Student: The target is a carboxypeptidase-like regulatory domain-containing protein from Parasphingorhabdus sp., possibly just one domain of it. Its sequence is: MNEPDLLIKGQVVGEDGHGIGQALVTVEGSVNFPEIAMITDDAGNFSVRLPLGDCTLQASAPDKRHGSLKICPRSGASFRIIVR

The starting binder is a nanobody: EVQLVESGGGVVQPGGSLRLSCAASGSFSNIRAMAWYRQAPGKQRELVALIASDGRIISADSVKGRFTISRVNAKDTVYLQMNSLRPEDTALYYCYMQDLVDGEFLYYWGQGTLVTVSS

This is the structural model for those sequences.
């Protein structure tokens, strides 16, 4: 691919701030965003390389709580997705 | 260095069945997801089916009811049972695994196994 990629780090958390393990994170975008499905570690962390451009991260916890976060990937940024 | 090796691809008539398998050469630390993707000529690579480490299964709408992903709990092996195959299922099928090694997420892809559905 000819587009630059940025390493994006994030965490899926509940409303209490606790990380949510085993959450599924997917990326929704209108361009050649990677269709990669990610499962968080036990503390709710995930990471992925994404191209420049806006996208939406969708998170789904095992207990069916859901959250989404629109992001613009940038160097050094990390993101928290709150599931409710 | 981990490598994924797919097998089970081939040529089959419409309505036929194939079973793909994927095995790792090497060892994983903590597998979070195993999946099959496919790429048809002139199309983007797409997720076909995924099985998460907690057993949740996600499948593309185009294959629901026809394809079944499964894994062997004691092995780093994932299968794709493909039934009622159609010409539009013709694609290079890739194995995918997400591993977690000491806080770092690693993503592994196989080189693909070709499935051709034609009469």
């Amino acid at each position: 691919m000819n587009e630059p990629d940025l390493l994006i780090k994030g965490q899926v958390v509940g409303e209490d701030g606790h990380g949510i393990g085993q959450a599924l994170v997917t990326v929704e975008g209108s361009v050649n965003f990677p269709e990669i499905a990610m499962i968080t570690d036990d503390a709710g962390n995930f990471s992925v390389r994404l191209p420049l451009g806006d996208c939406t991260l969708q998170a789904s916890a095992p207990d069916k709580r859901h959250g989404s976060l629109k992001i613009c990937p940038r160097s050094g940024a990390s993101f928290r997705i709150i599931v409710r | 260095e981990v490598q994924l090796v797919e097998s089970g691809g081939g040529v089959v008539q419409p309505g036929g069945s194939l079973r793909l398998s994927c095995a790792a050469s090497g060892s994983f630390s903590n597998i979070r997801a195993m999946a099959w993707y496919r790429q048809a000529p002139g199309k983007q690579r797409e997720l076909v089916a995924l099985i998460a480490s907690d057993g949740r299964i996600i499948s593309a709408d185009s294959v629901k009811g026809r394809f079944t992903i499964s894994r062997v709990n004691a092995k780093d092996t994932v299968y794709l049972q493909m039934n009622s195959l159609r010409p539009e299922d013709t694609a290079l099928y890739y194995c995918y695994m997400q591993d977690l090694v000491d806080g770092e997420f690693l993503y592994y892809w196989g080189q693909g196994t070709l499935v051709t559905v034609s009469s």

What is the site like?

Tutor: It is a surface of strands and neighbouring loops, with hydrophobic side chains, polar groups and accessible backbone. Every structure and outcome here is computed, not measured. Numbering runs sequentially along each chain, rather than by an antibody scheme. Substitutions are always in the binder, and each mutant is compared with the parent sequence, the best design so far.

Student: Are L50→P and S53→D, in CDR2, harmful or helpful to the complex?

Tutor: Harmful, by prediction. In the parent, L50 grazes target A37 and S53 hydrogen-bonds to target Q22. The mutant has no reliable pose; proline may distort the backbone, or aspartate may suit Q22 poorly.

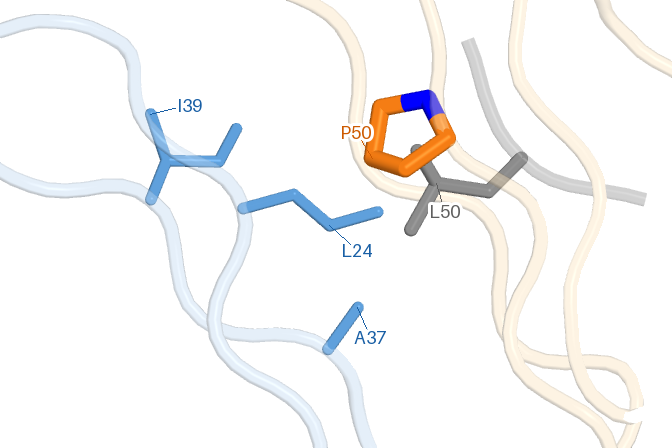
L50→P near target L24, A37 and I39, with the old side chain gray, the new one orange and target residues blue. These views use one predicted model apiece and draw its polar contacts as dashes; the description keeps to bonds found in a majority of the models.

Student: Is binding impaired by R56→Y in CDR2 with Y96→F in CDR3?

Tutor: Yes, predicted binding is severely impaired. R56 hydrogen-bonds to the backbone of target Q22 and rests on P62; Y96 lies against target I36 and bonds to the A37 backbone. The substitutions remove guanidinium and hydroxyl donors, but without a dependable pose I cannot apportion blame.

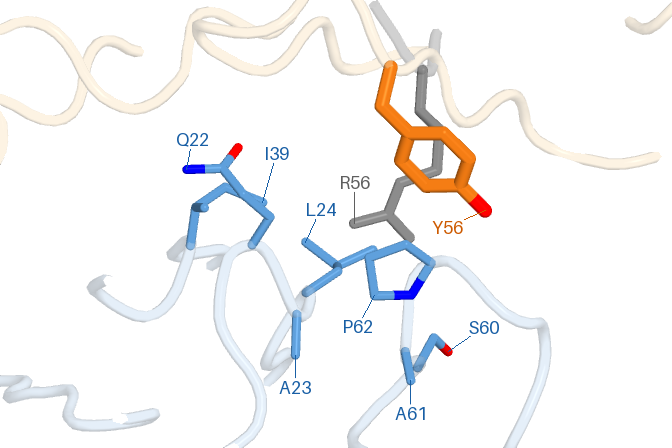
R56→Y near target Q22, S60 and P62.

Student: Which binds more tightly, the parent or a mutant with A52→Q in CDR2 and L100→A in CDR3?

Tutor: The parent is predicted to, by far. A52 sits against target I39, while L100 only brushes target D41. No convincing pose emerges, perhaps because polar glutamine is a poor neighbour for isoleucine.

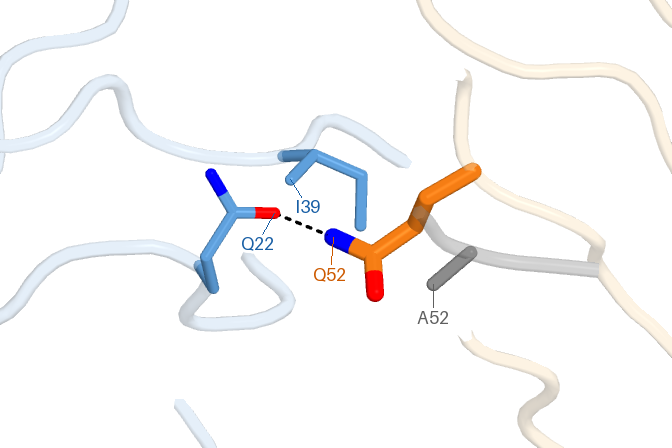
A52→Q near target Q22 and I39.

Student: Could A52→K with F105→R, in CDR3, boost affinity?

Tutor: No, predicted binding falls, and the pose is uncertain. Charges replace both the alanine on target I39 and a ring spread across target D41, N45, F46 and S47, plausibly spoiling that packing.

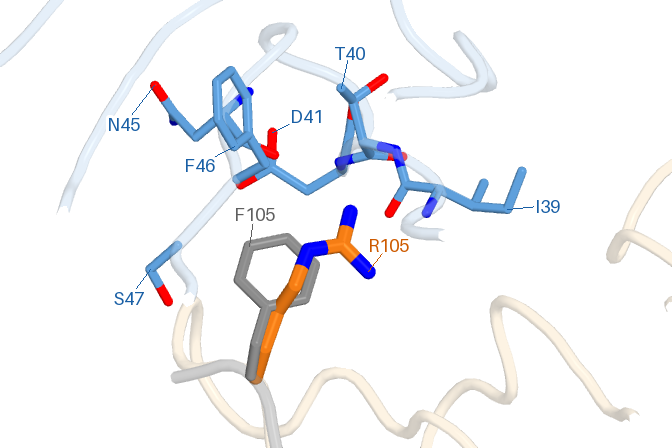
F105→R laid onto the parent's pose, near target D41, N45, F46 and S47.

Student: Can I order Q98→Y with Y107→V, both in CDR3, without worrying about losing binding?

Tutor: No, expect a steep drop. Q98 contacts target M38 and I39, bonding to the I39 backbone; Y107 covers target I36 and M38 and bonds to the S47 backbone. The mutant finds no trustworthy pose. Tyrosine may crowd position 98, while valine lacks the reach and hydroxyl of Y107.

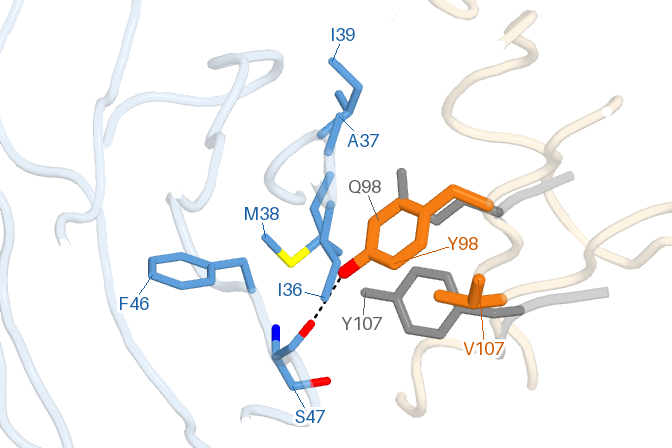
Q98→Y and Y107→V near target I36, M38, I39 and S47.

Student: Do L50→V and F105→E harm or help?

Tutor: They are predicted to do great harm, leaving no settled pose. Valine shortens a residue barely reaching target A37. Glutamate removes the ring from target F46 and may be repelled by D41.

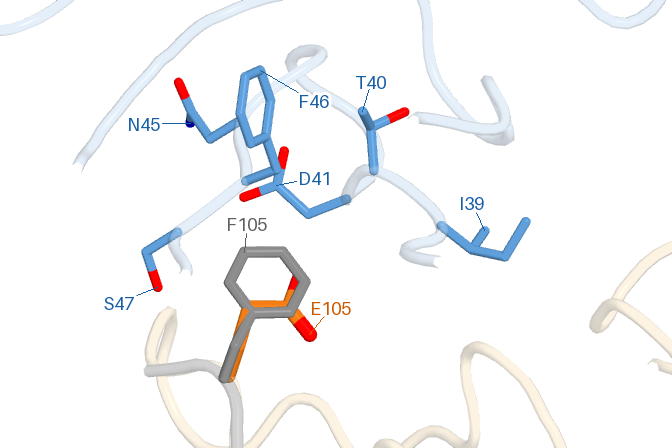
F105→E laid onto the parent's pose, near target D41 and F46.

Student: Is binding impaired by A52→M and I58→R, in CDR2?

Tutor: No, predicted binding is preserved, though without a gain the parent stays. M52 still meets target I39, so a larger nonpolar residue can fit. R58 keeps isoleucine's contact with target L24 and adds a hydrogen bond to S60. Meanwhile, binder R32 loses its salt bridge to target D42.

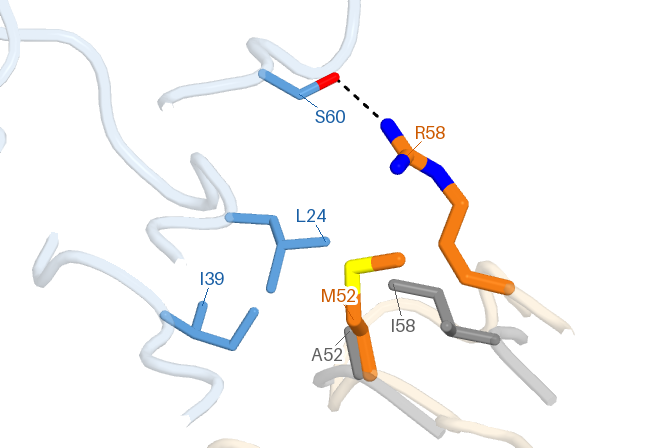
A52→M and I58→R near target L24, I39 and S60.

Student: Which binds more tightly, the parent or R32→L in CDR1 with V101→K in CDR3?

Tutor: The mutant, in the predictions, so it becomes the parent sequence. R32 lay on target I39, bonded to the T40 backbone and paired with D42. Leucine keeps only the I39 contact, suggesting that nonpolar packing suffices here. Position 101 makes no lasting contact before or after, but the substitutions come together, so neither gets sole credit.

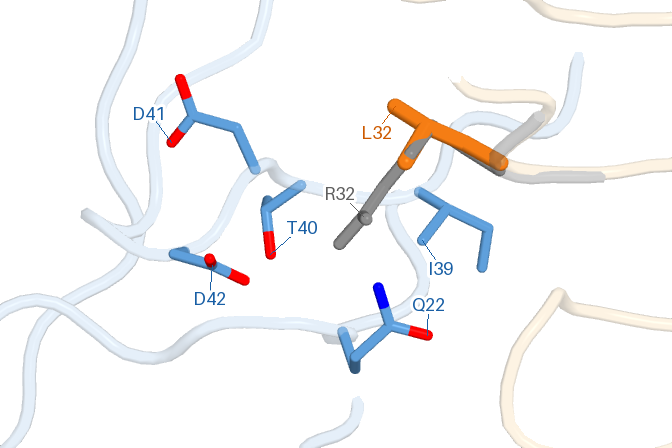
R32→L near target I39, T40 and D42.

Student: Could L32→M with L100→M boost affinity?

Tutor: No, it is expected to reduce it. M32 shifts from target I39 to D41, and M100 loses leucine's faint touch on D41. Leaving the hydrophobic partner may be the cost.

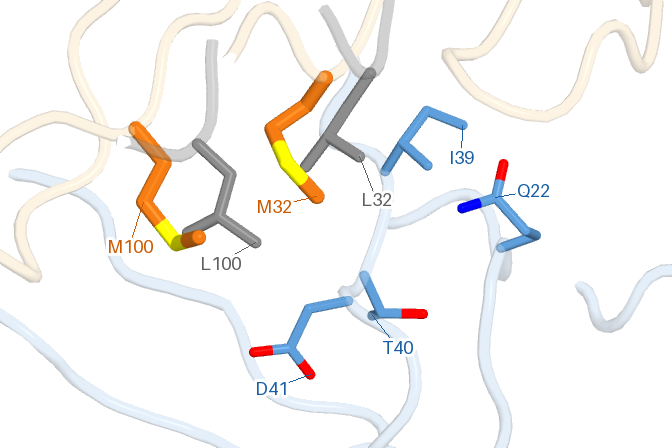
L32→M and L100→M near target I39 and D41.

Student: Can I order D54→G in CDR2 with Y96→E without risking binding?

Tutor: Yes, predicted binding improves, and both are carried into the parent sequence. G54 gives up aspartate's packing on target Q22 but keeps the hydrogen bond from its own backbone. E96 loses tyrosine's bond to target A37 and has no steady partner. Elsewhere, binder Y37 gains target I36, binder L47 bonds through its backbone to target E35, and binder L50 reaches target I39, though binder Y37 and Q98 each give up a contact. The interface may simply settle better.

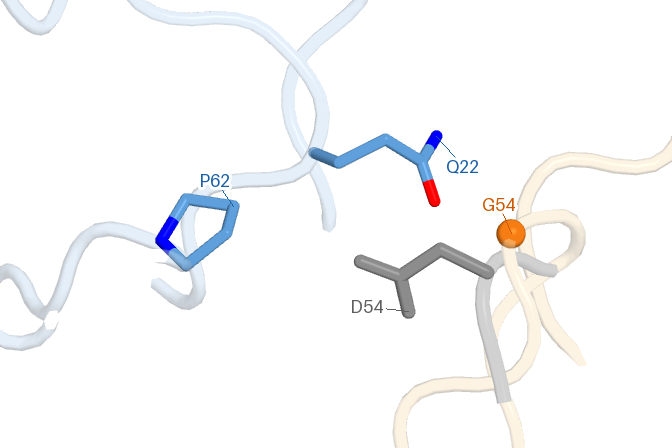
D54→G near target Q22 and P62.

Student: Are L100→N and F105→N harmful or helpful?

Tutor: Harmful, as modelled. Position 100 still just skims target D41. N105 trades the ring's broad packing for a hydrogen bond from its backbone to target S47, apparently a poor exchange.

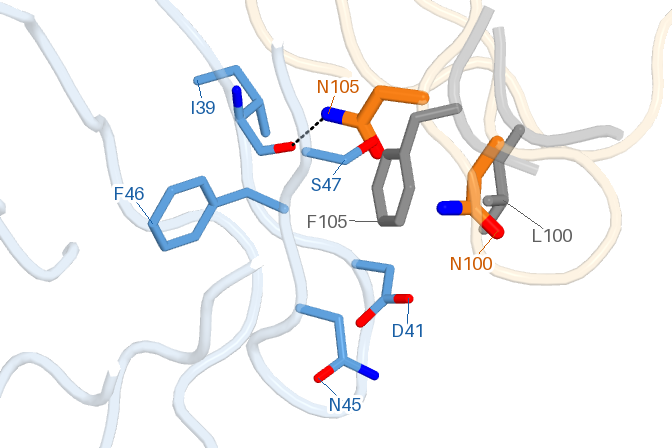
F105→N and L100→N near target D41, F46 and S47.

Student: Is binding impaired by R56→M with Q98→F?

Tutor: Yes, heavily, in the predictions, and no credible pose remains. In this parent, R56 hydrogen-bonds to target Q22 and S60, and Q98 to the backbone of target A37 and I39. Neither new side chain can donate such bonds.

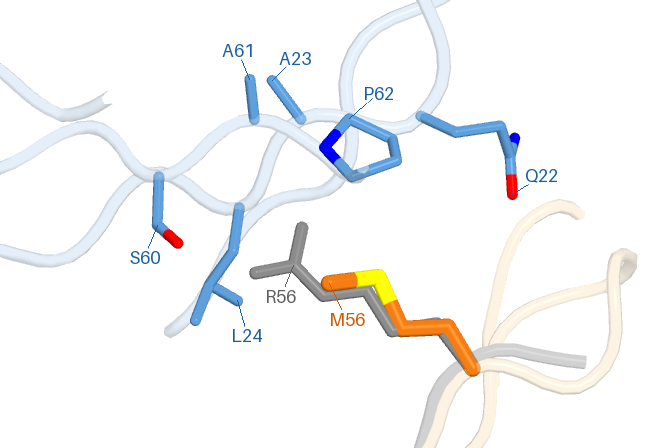
R56→M laid onto the parent's pose, near target Q22, S60 and P62.

Student: Which binds more tightly, the parent or F105→Y with its CDR3 neighbour L106→E?

Tutor: Neither; they are predicted to be equivalent, and the parent stays. Tyrosine keeps a ring on target N45 and F46, giving up packing on D41 and S47 while bonding to the backbone of I39 and N45. Position 106 stays clear of the target.

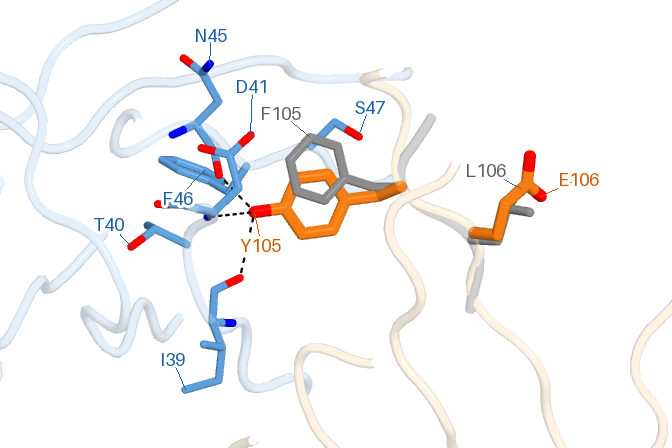
F105→Y and L106→E, with target I39, N45 and F46.

Student: Could L50→G with L100→K boost affinity?

Tutor: No, computed binding falls sharply. Glycine loses leucine's contact with target I39. K100, instead of brushing target D41, forms a salt bridge with E28, but in a different pose. That ion pair seems unable to replace the original fit.

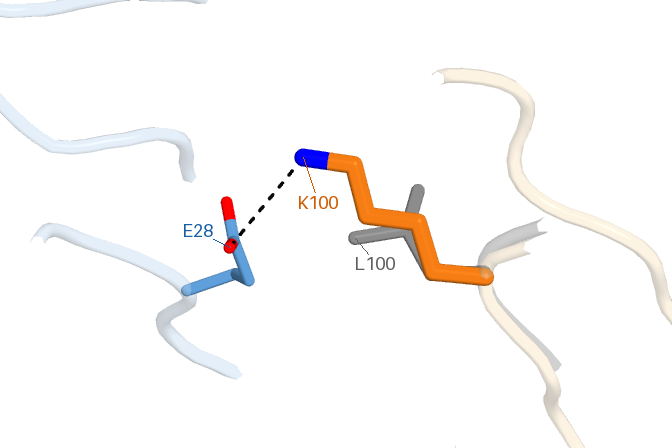
L100→K near target E28, with the old binder laid onto the new pose.

Student: Can I order S53→G with F105→L without risking binding?

Tutor: No, a large loss is predicted. G53 cannot make serine's hydrogen bond to target Q22, and L105 retains only target F46 from the ring's footprint. Binder Y107 also slips off target I36. Hydrophobicity alone may not suffice at 105, though the lost serine could matter as much.

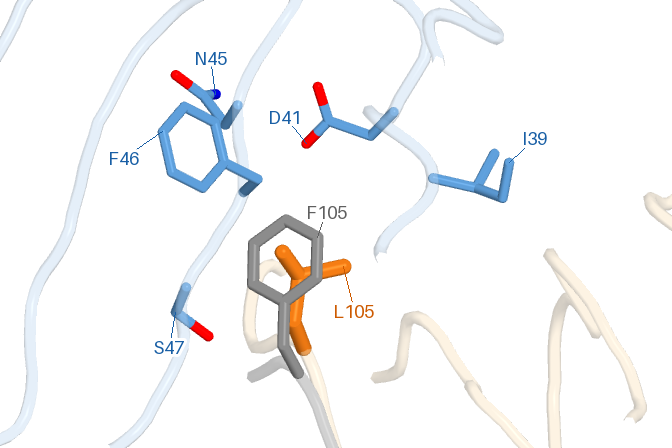
F105→L near target D41, N45, F46 and S47.

Student: Do A33→G in CDR1 and F105→R harm or help?

Tutor: They harm the predicted complex. Without alanine's methyl, G33 hardly reaches target I39, and binder A52 loses it too. R105 bonds to the backbone of target I39 and N45, as tyrosine does, but packs only on F46. Thinner packing probably outweighs those bonds.

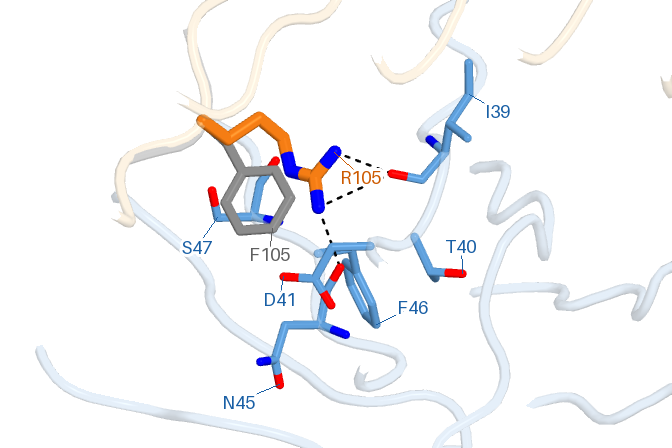
F105→R near target I39, N45 and F46.

Student: Is binding impaired by L32→R with L100→Y?

Tutor: Yes, predicted binding weakens. Arginine lies on target I39 as leucine does, without recovering its earlier bonds to T40 and D42, and Y100 loses the slight touch on target D41. An unpaired charge could be the cost, but these contacts do not settle it.

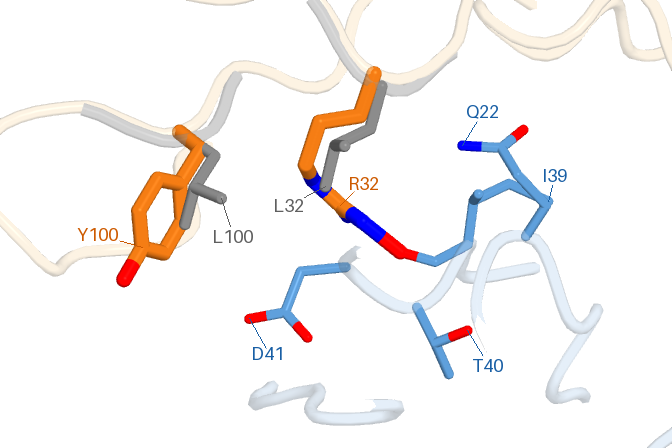
L32→R and L100→Y near target I39, T40 and D41.

Student: Which design is best overall?

Tutor: The one carrying R32→L, D54→G, Y96→E and V101→K. It is predicted to be far better than the start, with moderate confidence in its interface. Its sequence is: EVQLVESGGGVVQPGGSLRLSCAASGSFSNILAMAWYRQAPGKQRELVALIASGGRIISADSVKGRFTISRVNAKDTVYLQMNSLRPEDTALYYCEMQDLKDGEFLYYWGQGTLVTVSS

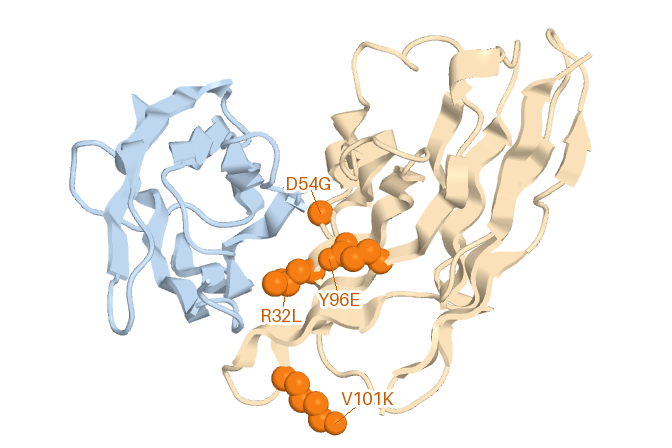
The final complex, target pale blue and binder pale orange, with side chains that differ from the start as orange spheres.

Student: So what does this target want from a binder?

Tutor: The predictions favor nonpolar side chains around target I39, supplied by binder L32, A33, L50 and A52, with binder I58 on target L24. They favor aromatic rings at binder 105, over target N45 and F46, and at 107, across target I36, M38 and V48. Hydrogen bonds complete the fit: binder S53 and R56 hold target Q22, R56 also holds S60, and binder Q98 meets the backbone of target A37 and I39. The binder's framework helps too, with Y37, R45 and L47 along target P34 to A37.

Because substitutions come in pairs, individual preferences are inferences. Still, the predictions argue against shrinking the residues around target I39, putting polar ones at binder 52, removing the ring at 105, or replacing the donors at 53, 56 and 98. They favor preserving that packing over chasing salt bridges.